# Reshaping a Binder for a Protein Arginine Phosphatase, Step by Step

The target is low molecular weight protein arginine phosphatase from Clostridium, and the binder is a small protein of 74 residues.

Target sequence: MKILFVCTGNTCRSCMAEAIFNSMSNRGRITAQSAGILVTSHNKTSKNASLVIKENLNTDISDRLAVQLMPEMIRQADYIFTMTAGLKNSVSSNFPEYKNKIFSLPEFVGESDDVIDPMGGDITVYRKTFAQLKVYIIFLITRLKEDRGIY

Starting binder sequence: MSKKEKRFEEIVEEFKESVKRLREKGVVDVGYLLFIAKERLDLFDEFLKENGLPDEEDEKMKKEFLKKVREKYS

Modelled complex:
Amino acid sequence: MKILFVCTGNTCRSCMAEAIFNSMSNRGRITAQSAGILVTSHNKTSKNASLVIKENLNTDISDRLAVQLMPEMIRQADYIFTMTAGLKNSVSSNFPEYKNKIFSLPEFVGESDDVIDPMGGDITVYRKTFAQLKVYIIFLITRLKEDRGIY
Amino acid sequence: MSKKEKRFEEIVEEFKESVKRLREKGVVDVGYLLFIAKERLDLFDEFLKENGLPDEEDEKMKKEFLKKVREKYS
Repeated sequence: MKILFVCTGNTCRSCMAEAIFNSMSNRGRITAQSAGILVTSHNKTSKNASLVIKENLNTDISDRLAVQLMPEMIRQADYIFTMTAGLKNSVSSNFPEYKNKIFSLPEFVGESDDVIDPMGGDITVYRKTFAQLKVYIIFLITRLKEDRGIY
Repeated sequence: MSKKEKRFEEIVEEFKESVKRLREKGVVDVGYLLFIAKERLDLFDEFLKENGLPDEEDEKMKKEFLKKVREKYS
């Protein structure tokens, strides 16, 4: 099973989501990747995102390059989770044949609030985004256990 | 150059960099390139709204850009 997390730039939210998911998942049966719709050339994980991931997961992704969302990634994924409802609508409109596997992460786990965009904020905003994502991903894993029986 | 014009040029250049990377990875579908172009124009709209700059000519400028993208990469 392949999970794809999507945000705009893949330097903050979706790479946090990928890191959190993979820290909790049963490796080899379910894998998560992440990508951005609008990736800037040679961008790496934001400094504050990498700091928050290191302090919470003891993982260093500071040298990870942002990944541009490619059509093949959408085709290959079993589930696509966007950080916001707006991103879900954008991706679904361009890939209508795959809309049944494209969700906003909050929607899928029964929450209404989009994932906080920490861009332009300090480390405390990034910690809030991380905490929000951790809760949503716990709910996601719980739902995947109920639906798939794989955990 | 106006603040609006400067931002629009940034949008165009960022799009060109996106196309370069997509084509290097074998992505040549004009429909996907137009999707990326439209998403970058949404950033332009956010800029205009945040800066109090929207006017009636914005839609014409965006339509001309998308037309050029369609013509160049079809």

Every structure and every outcome below comes from computation; nothing here has been measured in an experiment.

## Step 1: Arg21Gln, Tyr32Met and Arg40Leu

Before I put Arg21Gln, Tyr32Met and Arg40Leu on the order sheet, tell me: do they hurt binding to the target?

Yes, predicted binding suffers, so the starting design stays as the reference. In it, the binder's Arg21, on helix 1, hydrogen-bonds to the backbone of the target's Val39 and rests against Ser41. Tyr32, on helix 2, hydrogen-bonds to the backbone of Leu69 and sits against Pro71 and Phe95. Arg40, further along helix 2, lies on Leu38. With all three changed, the model can't place the binder with confidence, so the new contacts are unknown. One likely factor is that methionine has no hydroxyl to replace the one on Tyr32, though the three changes can't be separated.

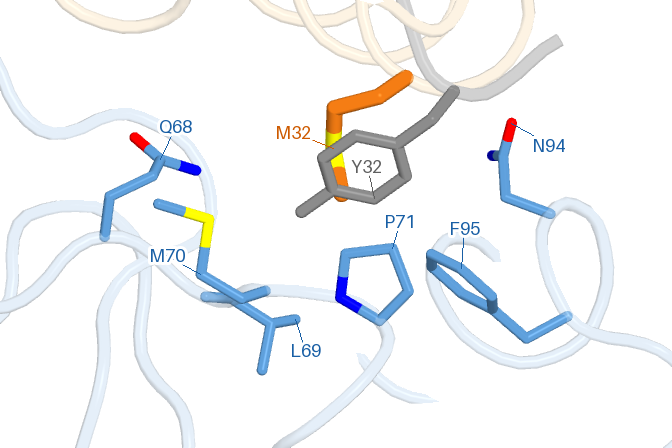
Close-up of Tyr32Met near target residues Gln68, Leu69, Met70, Pro71, Asn94 and Phe95, with the old side chain in gray, the new one in orange and the target's residues in blue. Only one of the repeated predictions is pictured each time, with dashes for its possible hydrogen bonds; the text goes by what most predictions agree on, which may be fewer bonds.

## Step 2: Ser18Leu, Glu39Trp and Leu43Trp

How would Ser18Leu, Glu39Trp and Leu43Trp together change the interaction with the target?

They would weaken it, according to the prediction, and the reference is kept. Ser18, on helix 1, has only a marginal contact with the target's Val39. The other two residues do more: on helix 2, Glu39 touches Ile37 and Leu38 and hydrogen-bonds to Ser90, while Leu43 rests on Leu38. The variant has no reliable modelled position. Tryptophan is much bulkier than either residue it replaces on helix 2, so crowding is a plausible reason, but the trial doesn't show which change matters most.

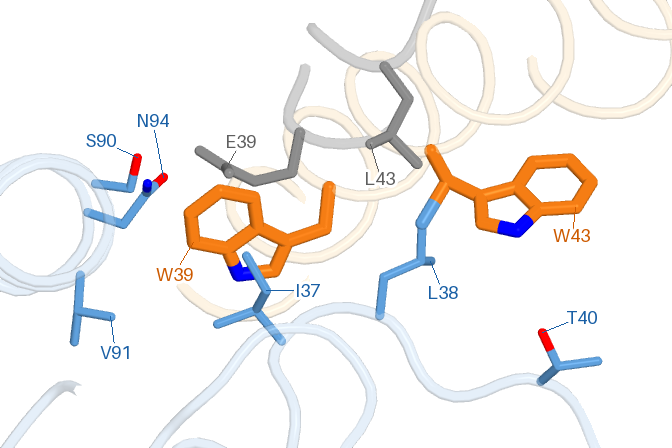
Close-up of Glu39Trp and Leu43Trp near target residues Ile37, Leu38, Thr40, Ser90, Val91 and Asn94.

## Step 3: Leu22Arg, Phe35Tyr and Leu43Ile

Do Leu22Arg, Phe35Tyr and Leu43Ile compromise binding relative to the reference?

Yes, the prediction is that they compromise it, and the reference doesn't change. Leu22, on helix 1, sits against the target's Met70. Phe35, on helix 2, fits among Ile37, Ser90 and Asn94, and Leu43 covers Leu38. Once again the model gives no trustworthy placement for the variant. Leu22Arg is the most drastic swap chemically, since it puts a positive charge where a greasy side chain met a greasy methionine. That may be part of the trouble, but the other two changes could contribute as well.

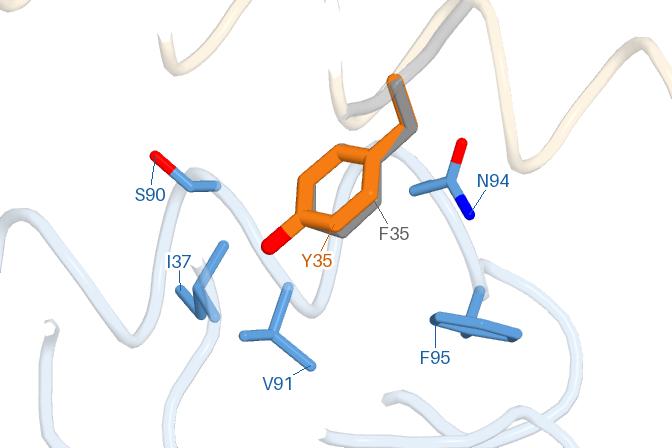
Close-up of Phe35Tyr, laid onto the earlier design's pose, near target residues Ile37, Ser90, Val91, Asn94 and Phe95.

## Step 4: Tyr32Phe and Ile36Arg

How would binding to the target shift if the binder took on Tyr32Phe and Ile36Arg?

It would probably weaken, so the starting design remains the reference. Tyr32 holds its hydrogen bond to the backbone of the target's Leu69 and its contacts with Pro71 and Phe95. Ile36, also on helix 2, only skims Ile37, Leu38 and Gln68. The variant's pose is uncertain. Phenylalanine keeps the ring of Tyr32 but lacks the hydroxyl, so it can't make that hydrogen bond. This probably costs something, yet the arginine at position 36 arrives at the same time and may share the blame.

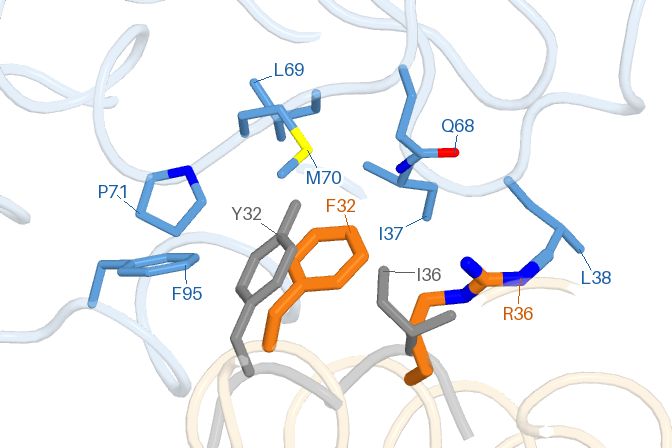
Close-up of Tyr32Phe and Ile36Arg near target residues Ile37, Leu38, Gln68, Leu69, Met70, Pro71 and Phe95.

## Step 5: Glu14Leu, Lys25Gln and Arg40Tyr

So if I introduce Glu14Leu, Lys25Gln and Arg40Tyr, does binding go down?

No, it goes up, and the predicted gain is large. This variant becomes the reference. Glu14, on helix 1, had no steady contact with the target, whereas Leu14 now touches Thr40. Gln25 keeps the contact with Met70 that Lys25 had, and Tyr40 stays on Leu38 as Arg40 did. Leu22, itself unchanged, also gains a contact with Gln68. A plausible reason is that tyrosine's aromatic ring covers a greasy leucine better than a charged arginine does. Still, the three changes came together, and none can claim the gain alone.

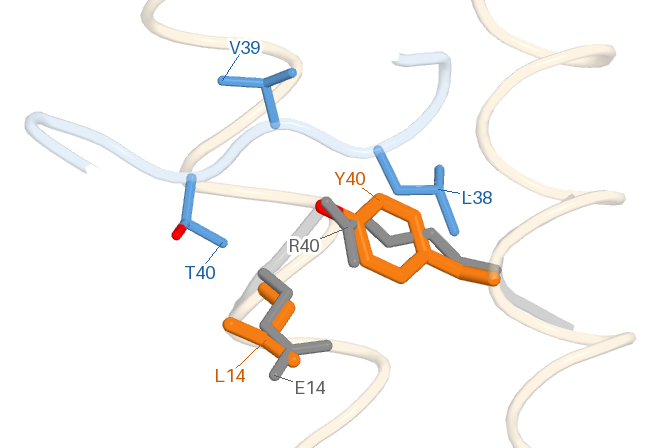
Close-up of Arg40Tyr and Glu14Leu near target residues Leu38, Val39 and Thr40.

## Step 6: Arg21Trp, Ile36Ser and Tyr40Arg

Could you kindly advise me whether Arg21Trp, Ile36Ser and Tyr40Arg weaken or strengthen the grip of this binder on the target?

They weaken it, and the predicted loss is large; the reference stands. In this reference Arg21 only brushes the target's Val39, Thr40, Ala66 and Gln68. Ile36 rests on Ile37, and Tyr40 on Leu38. None of the replacements can be placed reliably. Tyr40Arg brings back the residue the starting design had here, and Ile36Ser swaps a greasy side chain for a small polar one. Less greasy cover over Ile37 and Leu38 would fit the result, though Arg21Trp can't be ruled out as a cause.

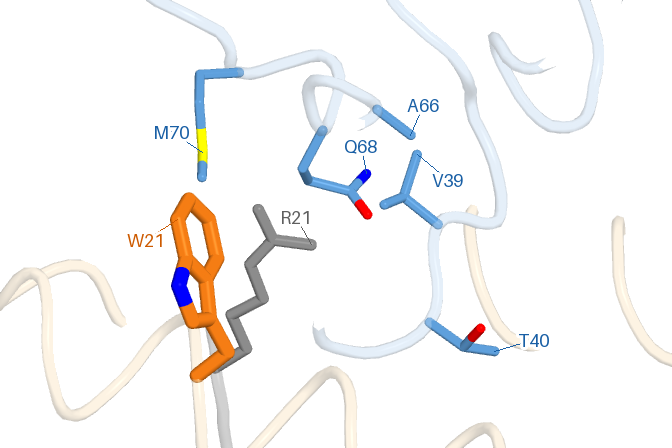
Close-up of Arg21Trp, laid onto the earlier design's pose, near target residues Val39, Thr40, Ala66, Gln68 and Met70.

## Step 7: Leu14Met, Glu39Asp and Tyr40Leu

Before I put Leu14Met, Glu39Asp and Tyr40Leu on the order sheet, tell me: do they hurt binding to the target?

Yes, predicted binding suffers badly, and the reference is unchanged. Leu14 touches the target's Thr40, Glu39 touches Ile37 and Leu38 and hydrogen-bonds to Ser90, and Tyr40 lies on Leu38. The model loses confidence in where the variant sits. All three swaps look mild on paper. Aspartate has the same charge as glutamate but a shorter side chain, so it may not reach Ser90 as well. The trial can't say whether that outweighs the loss of the tyrosine.

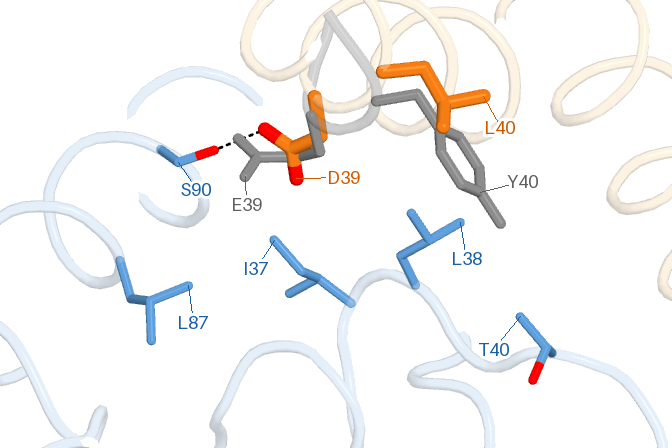
Close-up of Glu39Asp and Tyr40Leu near target residues Ile37, Leu38, Thr40, Leu87 and Ser90.

## Step 8: Arg21Ala, Tyr32Leu and Leu43Phe

How would Arg21Ala, Tyr32Leu and Leu43Phe together change the interaction with the target?

They would weaken it severely, by prediction, so the reference is retained. Arg21 makes only glancing contacts, which leaves Tyr32 and Leu43 as the more engaged residues: the first with Leu69, Pro71 and Phe95 of the target, the second with Leu38. No dependable pose comes back for the variant. Leucine is greasy enough to sit near Pro71 and Phe95, but it can't hydrogen-bond to the Leu69 backbone through its side chain. That is a likely contributor, not a proven one, with two other changes present.

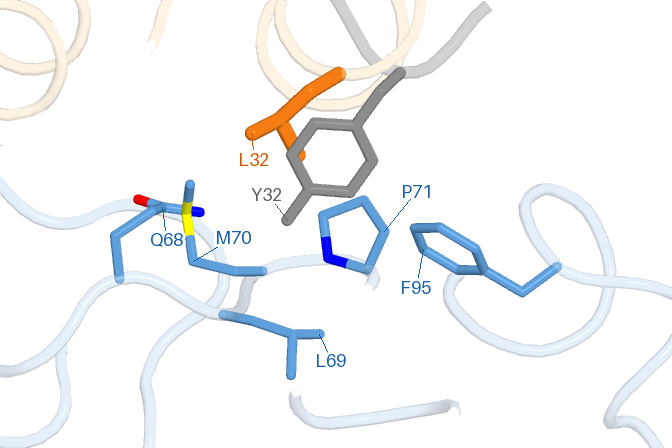
Close-up of Tyr32Leu near target residues Gln68, Leu69, Met70, Pro71 and Phe95.

## Step 9: Tyr32Met, Phe35Val and Tyr40His

Do Tyr32Met, Phe35Val and Tyr40His compromise binding relative to the reference?

Yes, they compromise it heavily in the prediction, and the reference carries on. All three residues lie on helix 2 and all three touch the target: Tyr32 at Leu69, Pro71 and Phe95, Phe35 at Ile37, Ser90, Val91 and Asn94, and Tyr40 at Leu38. The variant's placement is too uncertain to read new contacts from. Each replacement is smaller than the aromatic residue it displaces, so a loss of contact surface is a reasonable guess. How the damage divides among the three is unknown.

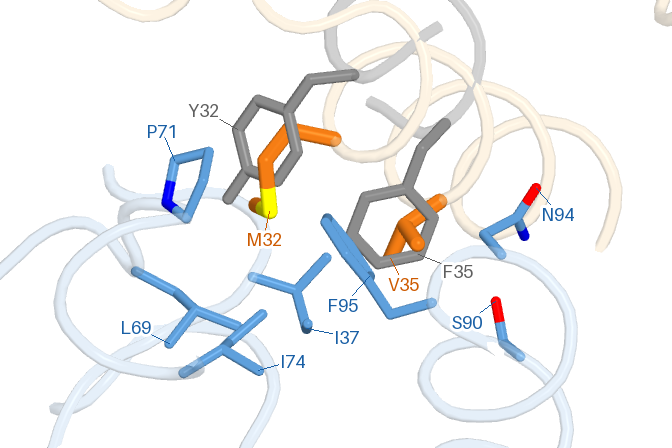
Close-up of Phe35Val and Tyr32Met near target residues Ile37, Leu69, Pro71, Ile74, Ser90, Asn94 and Phe95.

## Step 10: Leu22Trp, Tyr32Arg and Tyr40Ile

How would binding to the target shift if the binder took on Leu22Trp, Tyr32Arg and Tyr40Ile?

It would probably weaken a great deal, and the reference remains in place. Leu22 sits against the target's Gln68 and Met70, Tyr32 keeps its place by Leu69, Pro71 and Phe95, and Tyr40 covers Leu38. The modelled complex isn't reliable once they change. Arginine at position 32 can still form hydrogen bonds, but it puts a charge beside Pro71 and Phe95, which may be a poor match. The larger tryptophan and the loss of the ring at position 40 are possible causes too.

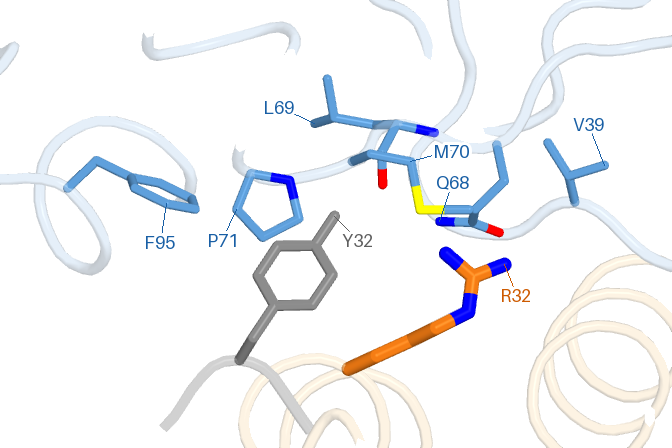
Close-up of Tyr32Arg, laid onto the earlier design's pose, near target residues Val39, Gln68, Leu69, Met70, Pro71 and Phe95.

## Step 11: Arg21Ser, Glu39Ile and Tyr40Leu

So if I introduce Arg21Ser, Glu39Ile and Tyr40Leu, does binding go down?

Yes, the predicted drop is large, and the reference holds its place. Arg21 is again the lightly engaged residue. Glu39 both touches the target's Ile37 and Leu38 and hydrogen-bonds to Ser90, while Tyr40 rests on Leu38. The variant can't be positioned with any certainty. Isoleucine could suit the greasy pair but has no polar group to offer Ser90, so the lost hydrogen bond is a fair suspect. Tyr40Leu was also present in an earlier losing set, and neither set isolates it.

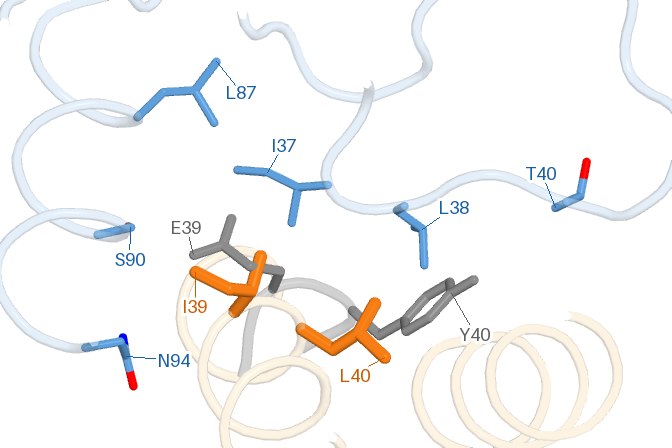
Close-up of Glu39Ile and Tyr40Leu near target residues Ile37, Leu38, Thr40, Leu87, Ser90 and Asn94.

## Step 12: Tyr32Glu and Glu39Tyr

Could you kindly advise me whether Tyr32Glu and Glu39Tyr weaken or strengthen the grip of this binder on the target?

They weaken it, by a wide margin in the prediction, so the reference is still the one from step 5. The pair puts an acid where the tyrosine was and a tyrosine where the acid was. Tyr32 had its ring against the target's Pro71 and Phe95, and Glu39 had its hydrogen bond to Ser90. The model doesn't settle on a pose. A negative charge in place of an aromatic ring probably suits Pro71 and Phe95 badly, although Glu39Tyr may do harm of its own.

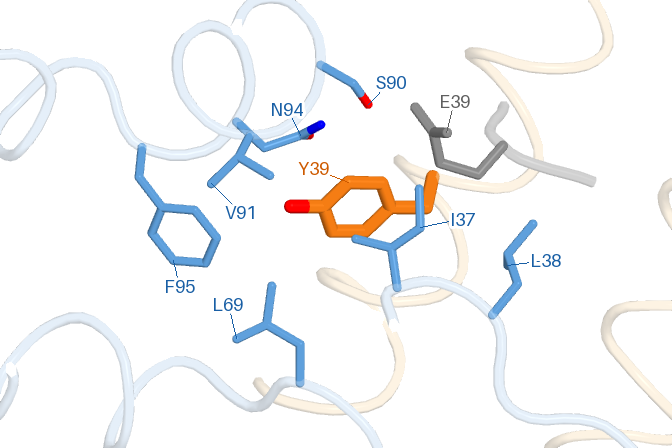
Close-up of Glu39Tyr near target residues Ile37, Leu38, Leu69, Ser90, Val91, Asn94 and Phe95.

## Step 13: Arg21Gly, Ile36Val and Asp42Glu

Before I put Arg21Gly, Ile36Val and Asp42Glu on the order sheet, tell me: do they hurt binding to the target?

No, they actually help: predicted binding is better, and this variant becomes the reference. The contacts don't explain why. Arg21 grazed the target's Val39, Thr40, Ala66 and Gln68, and Gly21 has no steady contact at all. Ile36 rested on Ile37, while the slightly smaller Val36 only skims Ile37 and Leu38. Position 42, on helix 2, has no steady contact before or after. If anything, the binder touches less at these sites, and the gain belongs to the set as a whole.

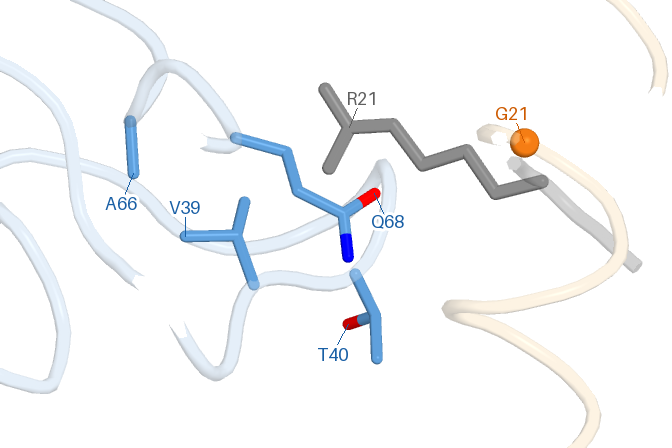
Close-up of Arg21Gly near target residues Val39, Thr40, Ala66 and Gln68.

## Step 14: Glu17Gly, Ser18Gln and Tyr32Arg

How would Glu17Gly, Ser18Gln and Tyr32Arg together change the interaction with the target?

They would weaken it strongly, the prediction says, and the reference from step 13 is kept. In that reference, two helix 1 residues are engaged: Glu17 touches the target's Thr40, and Ser18 hydrogen-bonds to the backbone of Val39. Tyr32 keeps its usual contacts with Leu69, Pro71 and Phe95. The variant's pose can't be trusted. Glycine has no side chain with which to touch Thr40, which could account for some of the loss. Tyr32Arg also sat in an earlier losing set, but always with company.

## Step 15: Ser18Thr, Gln25Val and Gly31Lys

Do Ser18Thr, Gln25Val and Gly31Lys compromise binding relative to the reference?

Yes, they compromise it in the prediction, and the reference stays. Here the model does give a confident pose, and the contacts look healthy. Thr18 keeps the hydrogen bond to the backbone of the target's Val39 and also rests on that residue. Val25 still sits on Met70, as Gln25 did. Lys31, at helix 2, just brushes Asn94 and Pro96, where Gly31 brushed Asn94 alone. Nothing listed is lost, so the contacts don't explain the decline. It's a useful warning that more contact need not mean better predicted binding.

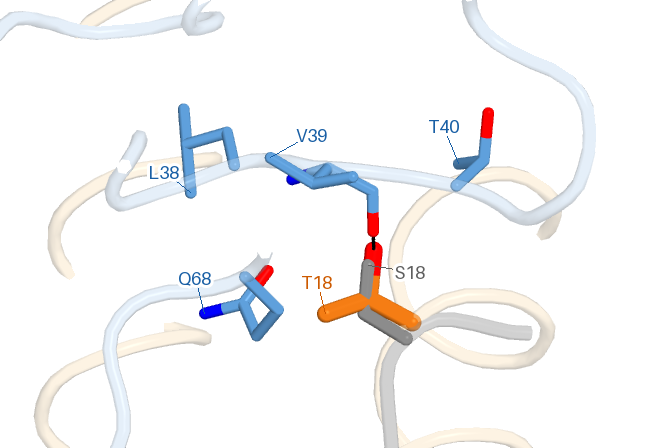
Close-up of Ser18Thr near target residues Leu38, Val39, Thr40 and Gln68.

## Step 16: Ser18Met and Glu39Arg

How would binding to the target shift if the binder took on Ser18Met and Glu39Arg?

It would likely weaken, and by a large amount, so the reference is unaltered. Ser18 hydrogen-bonds to the backbone of the target's Val39; Glu39 does the same job with Ser90 while touching Ile37 and Leu38. The changed binder has no confident position. Methionine's side chain is greasy and can't replace the serine's hydrogen bond, which is a probable cost. Glu39Arg reverses the charge at its site, and the trial doesn't tell the two effects apart.

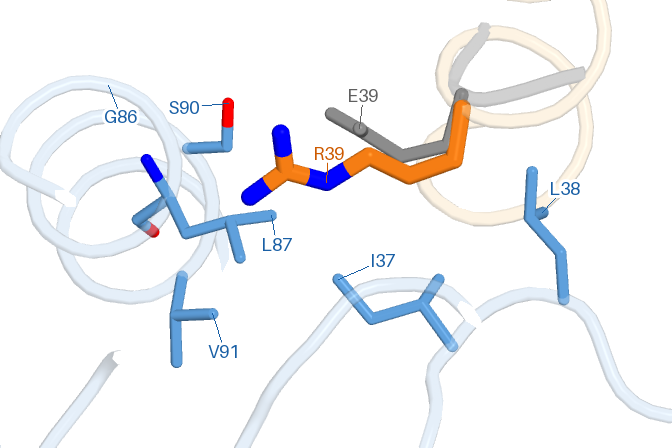
Close-up of Glu39Arg, laid onto the earlier design's pose, near target residues Ile37, Leu38, Gly86, Leu87, Ser90 and Val91.

## Step 17: Glu17Ala and Val36Met

So if I introduce Glu17Ala and Val36Met, does binding go down?

Yes, it drops sharply in the prediction, and the reference is not replaced. This pose is confident, so the contacts can be compared. Ala17 still touches the target's Thr40. Met36 reaches Gln68 instead of skimming Ile37 and Leu38, and Tyr32 gains a hydrogen bond to Gln68. Against that, Val27, in the loop between the helices, loses Pro71, and Phe35 loses Val91. The longer methionine may have disturbed its surroundings, but these modest exchanges don't fully explain so large a fall.

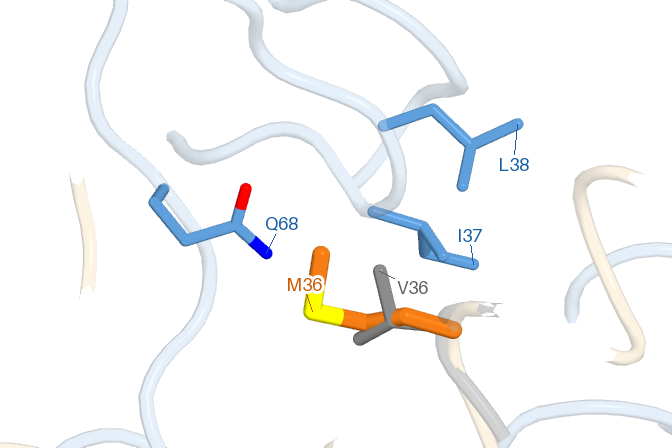
Close-up of Val36Met near target residues Ile37, Leu38 and Gln68.

## Step 18: Val27Gln, Tyr32Phe and Tyr40Lys

Could you kindly advise me whether Val27Gln, Tyr32Phe and Tyr40Lys weaken or strengthen the grip of this binder on the target?

They weaken it, with a large predicted loss, and the reference is left as it was. Val27 sits on the target's Pro71, which Tyr32 also touches alongside Phe95 and the Leu69 backbone. Tyr40 covers Leu38. The model offers no firm placement for the variant. Lysine puts a flexible charged chain over a greasy leucine in place of a ring, a likely mismatch. Tyr32Phe again removes a hydroxyl, and the share of each change is unknown.

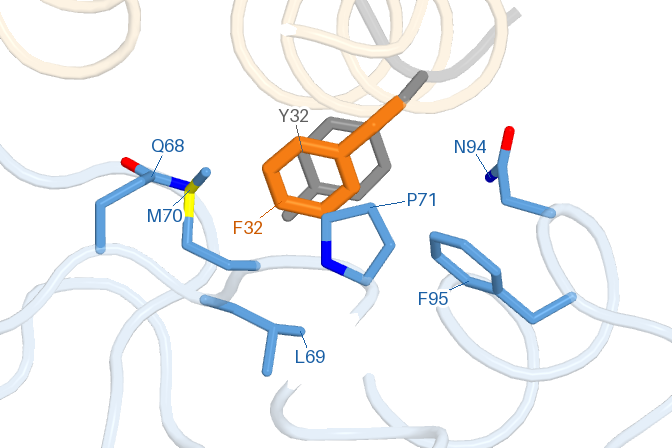
Close-up of Tyr32Phe near target residues Gln68, Leu69, Met70, Pro71, Asn94 and Phe95.

## Step 19: Leu22Ile and Val27Asn

Before I put Leu22Ile and Val27Asn on the order sheet, tell me: do they hurt binding to the target?

No, the prediction is that they help, and the variant becomes the reference. Ile22 keeps both of Leu22's contacts, with the target's Gln68 and Met70. Asn27 has no steady contact, so Val27's hold on Pro71 is gone, but the neighboring Val28 takes up Pro71 instead. Tyr32 also gains a hydrogen bond to Gln68. That bond appeared in step 17 as well, where binding was predicted to fall, so it can't be the whole story. The two changes share the credit.

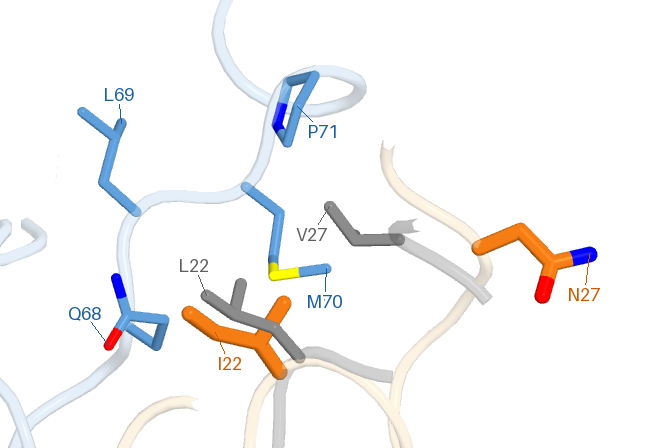
Close-up of Leu22Ile and Val27Asn near target residues Gln68, Leu69, Met70 and Pro71.

## The best design

The variant from step 19 is the best overall, and it is predicted to bind far better than the starting design. It carries Glu14Leu, Arg21Gly, Leu22Ile, Lys25Gln, Val27Asn, Ile36Val, Arg40Tyr and Asp42Glu.

Final binder sequence: MSKKEKRFEEIVELFKESVKGIREQGNVDVGYLLFVAKEYLELFDEFLKENGLPDEEDEKMKKEFLKKVREKYS

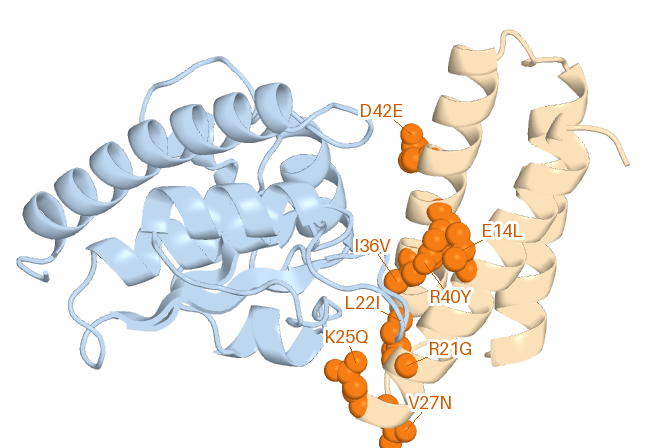
The whole final complex, with the target in pale blue, the binder in pale orange, and the side chains that differ from the start shown as orange spheres.

## What this target wants from a binder

The predictions favor a binder whose helix 2 carries most of the interface. Tyr32 is its clearest fixture: a ring against the target's Pro71 and Phe95, and a hydroxyl for the Leu69 backbone. Methionine, leucine, phenylalanine, arginine and glutamate all appeared there in losing sets. Each had company, so the case is consistent but not isolated.

Glu39 looks similar. It needs an acid long enough to hydrogen-bond to Ser90 while touching Ile37 and Leu38, and the shorter aspartate, along with tryptophan, isoleucine, tyrosine and arginine, came only with losses. Phe35 and Leu43 also seem best left alone, though fewer replacements were tried.

At position 40, over Leu38, tyrosine is favored. It arrived with the largest gain, and every set that removed it did far worse, whether the newcomer was greasy or charged. Position 36 prefers something modest and greasy: valine was part of an improvement, while arginine, serine and methionine were not.

Helix 1 calls for a lighter touch. Ser18 is worth keeping for its hydrogen bond to the Val39 backbone, and even threonine, which preserves that bond, came with a loss. Position 22 suits a medium-sized greasy residue, leucine or isoleucine, facing Gln68 and Met70; arginine and tryptophan fared badly in their sets. Glutamine serves at position 25 on Met70. Glu17 is best kept near Thr40, on thinner evidence.

Some sites tolerate change. Glycine at 21 and asparagine at 27 came with improvements despite giving up contacts, but other replacements at both sites sat in losing sets, so this isn't a license to put anything there. What to avoid, then, is charge over the greasy patches, oversized side chains in occupied spots, and the habit of judging a design by its contacts alone.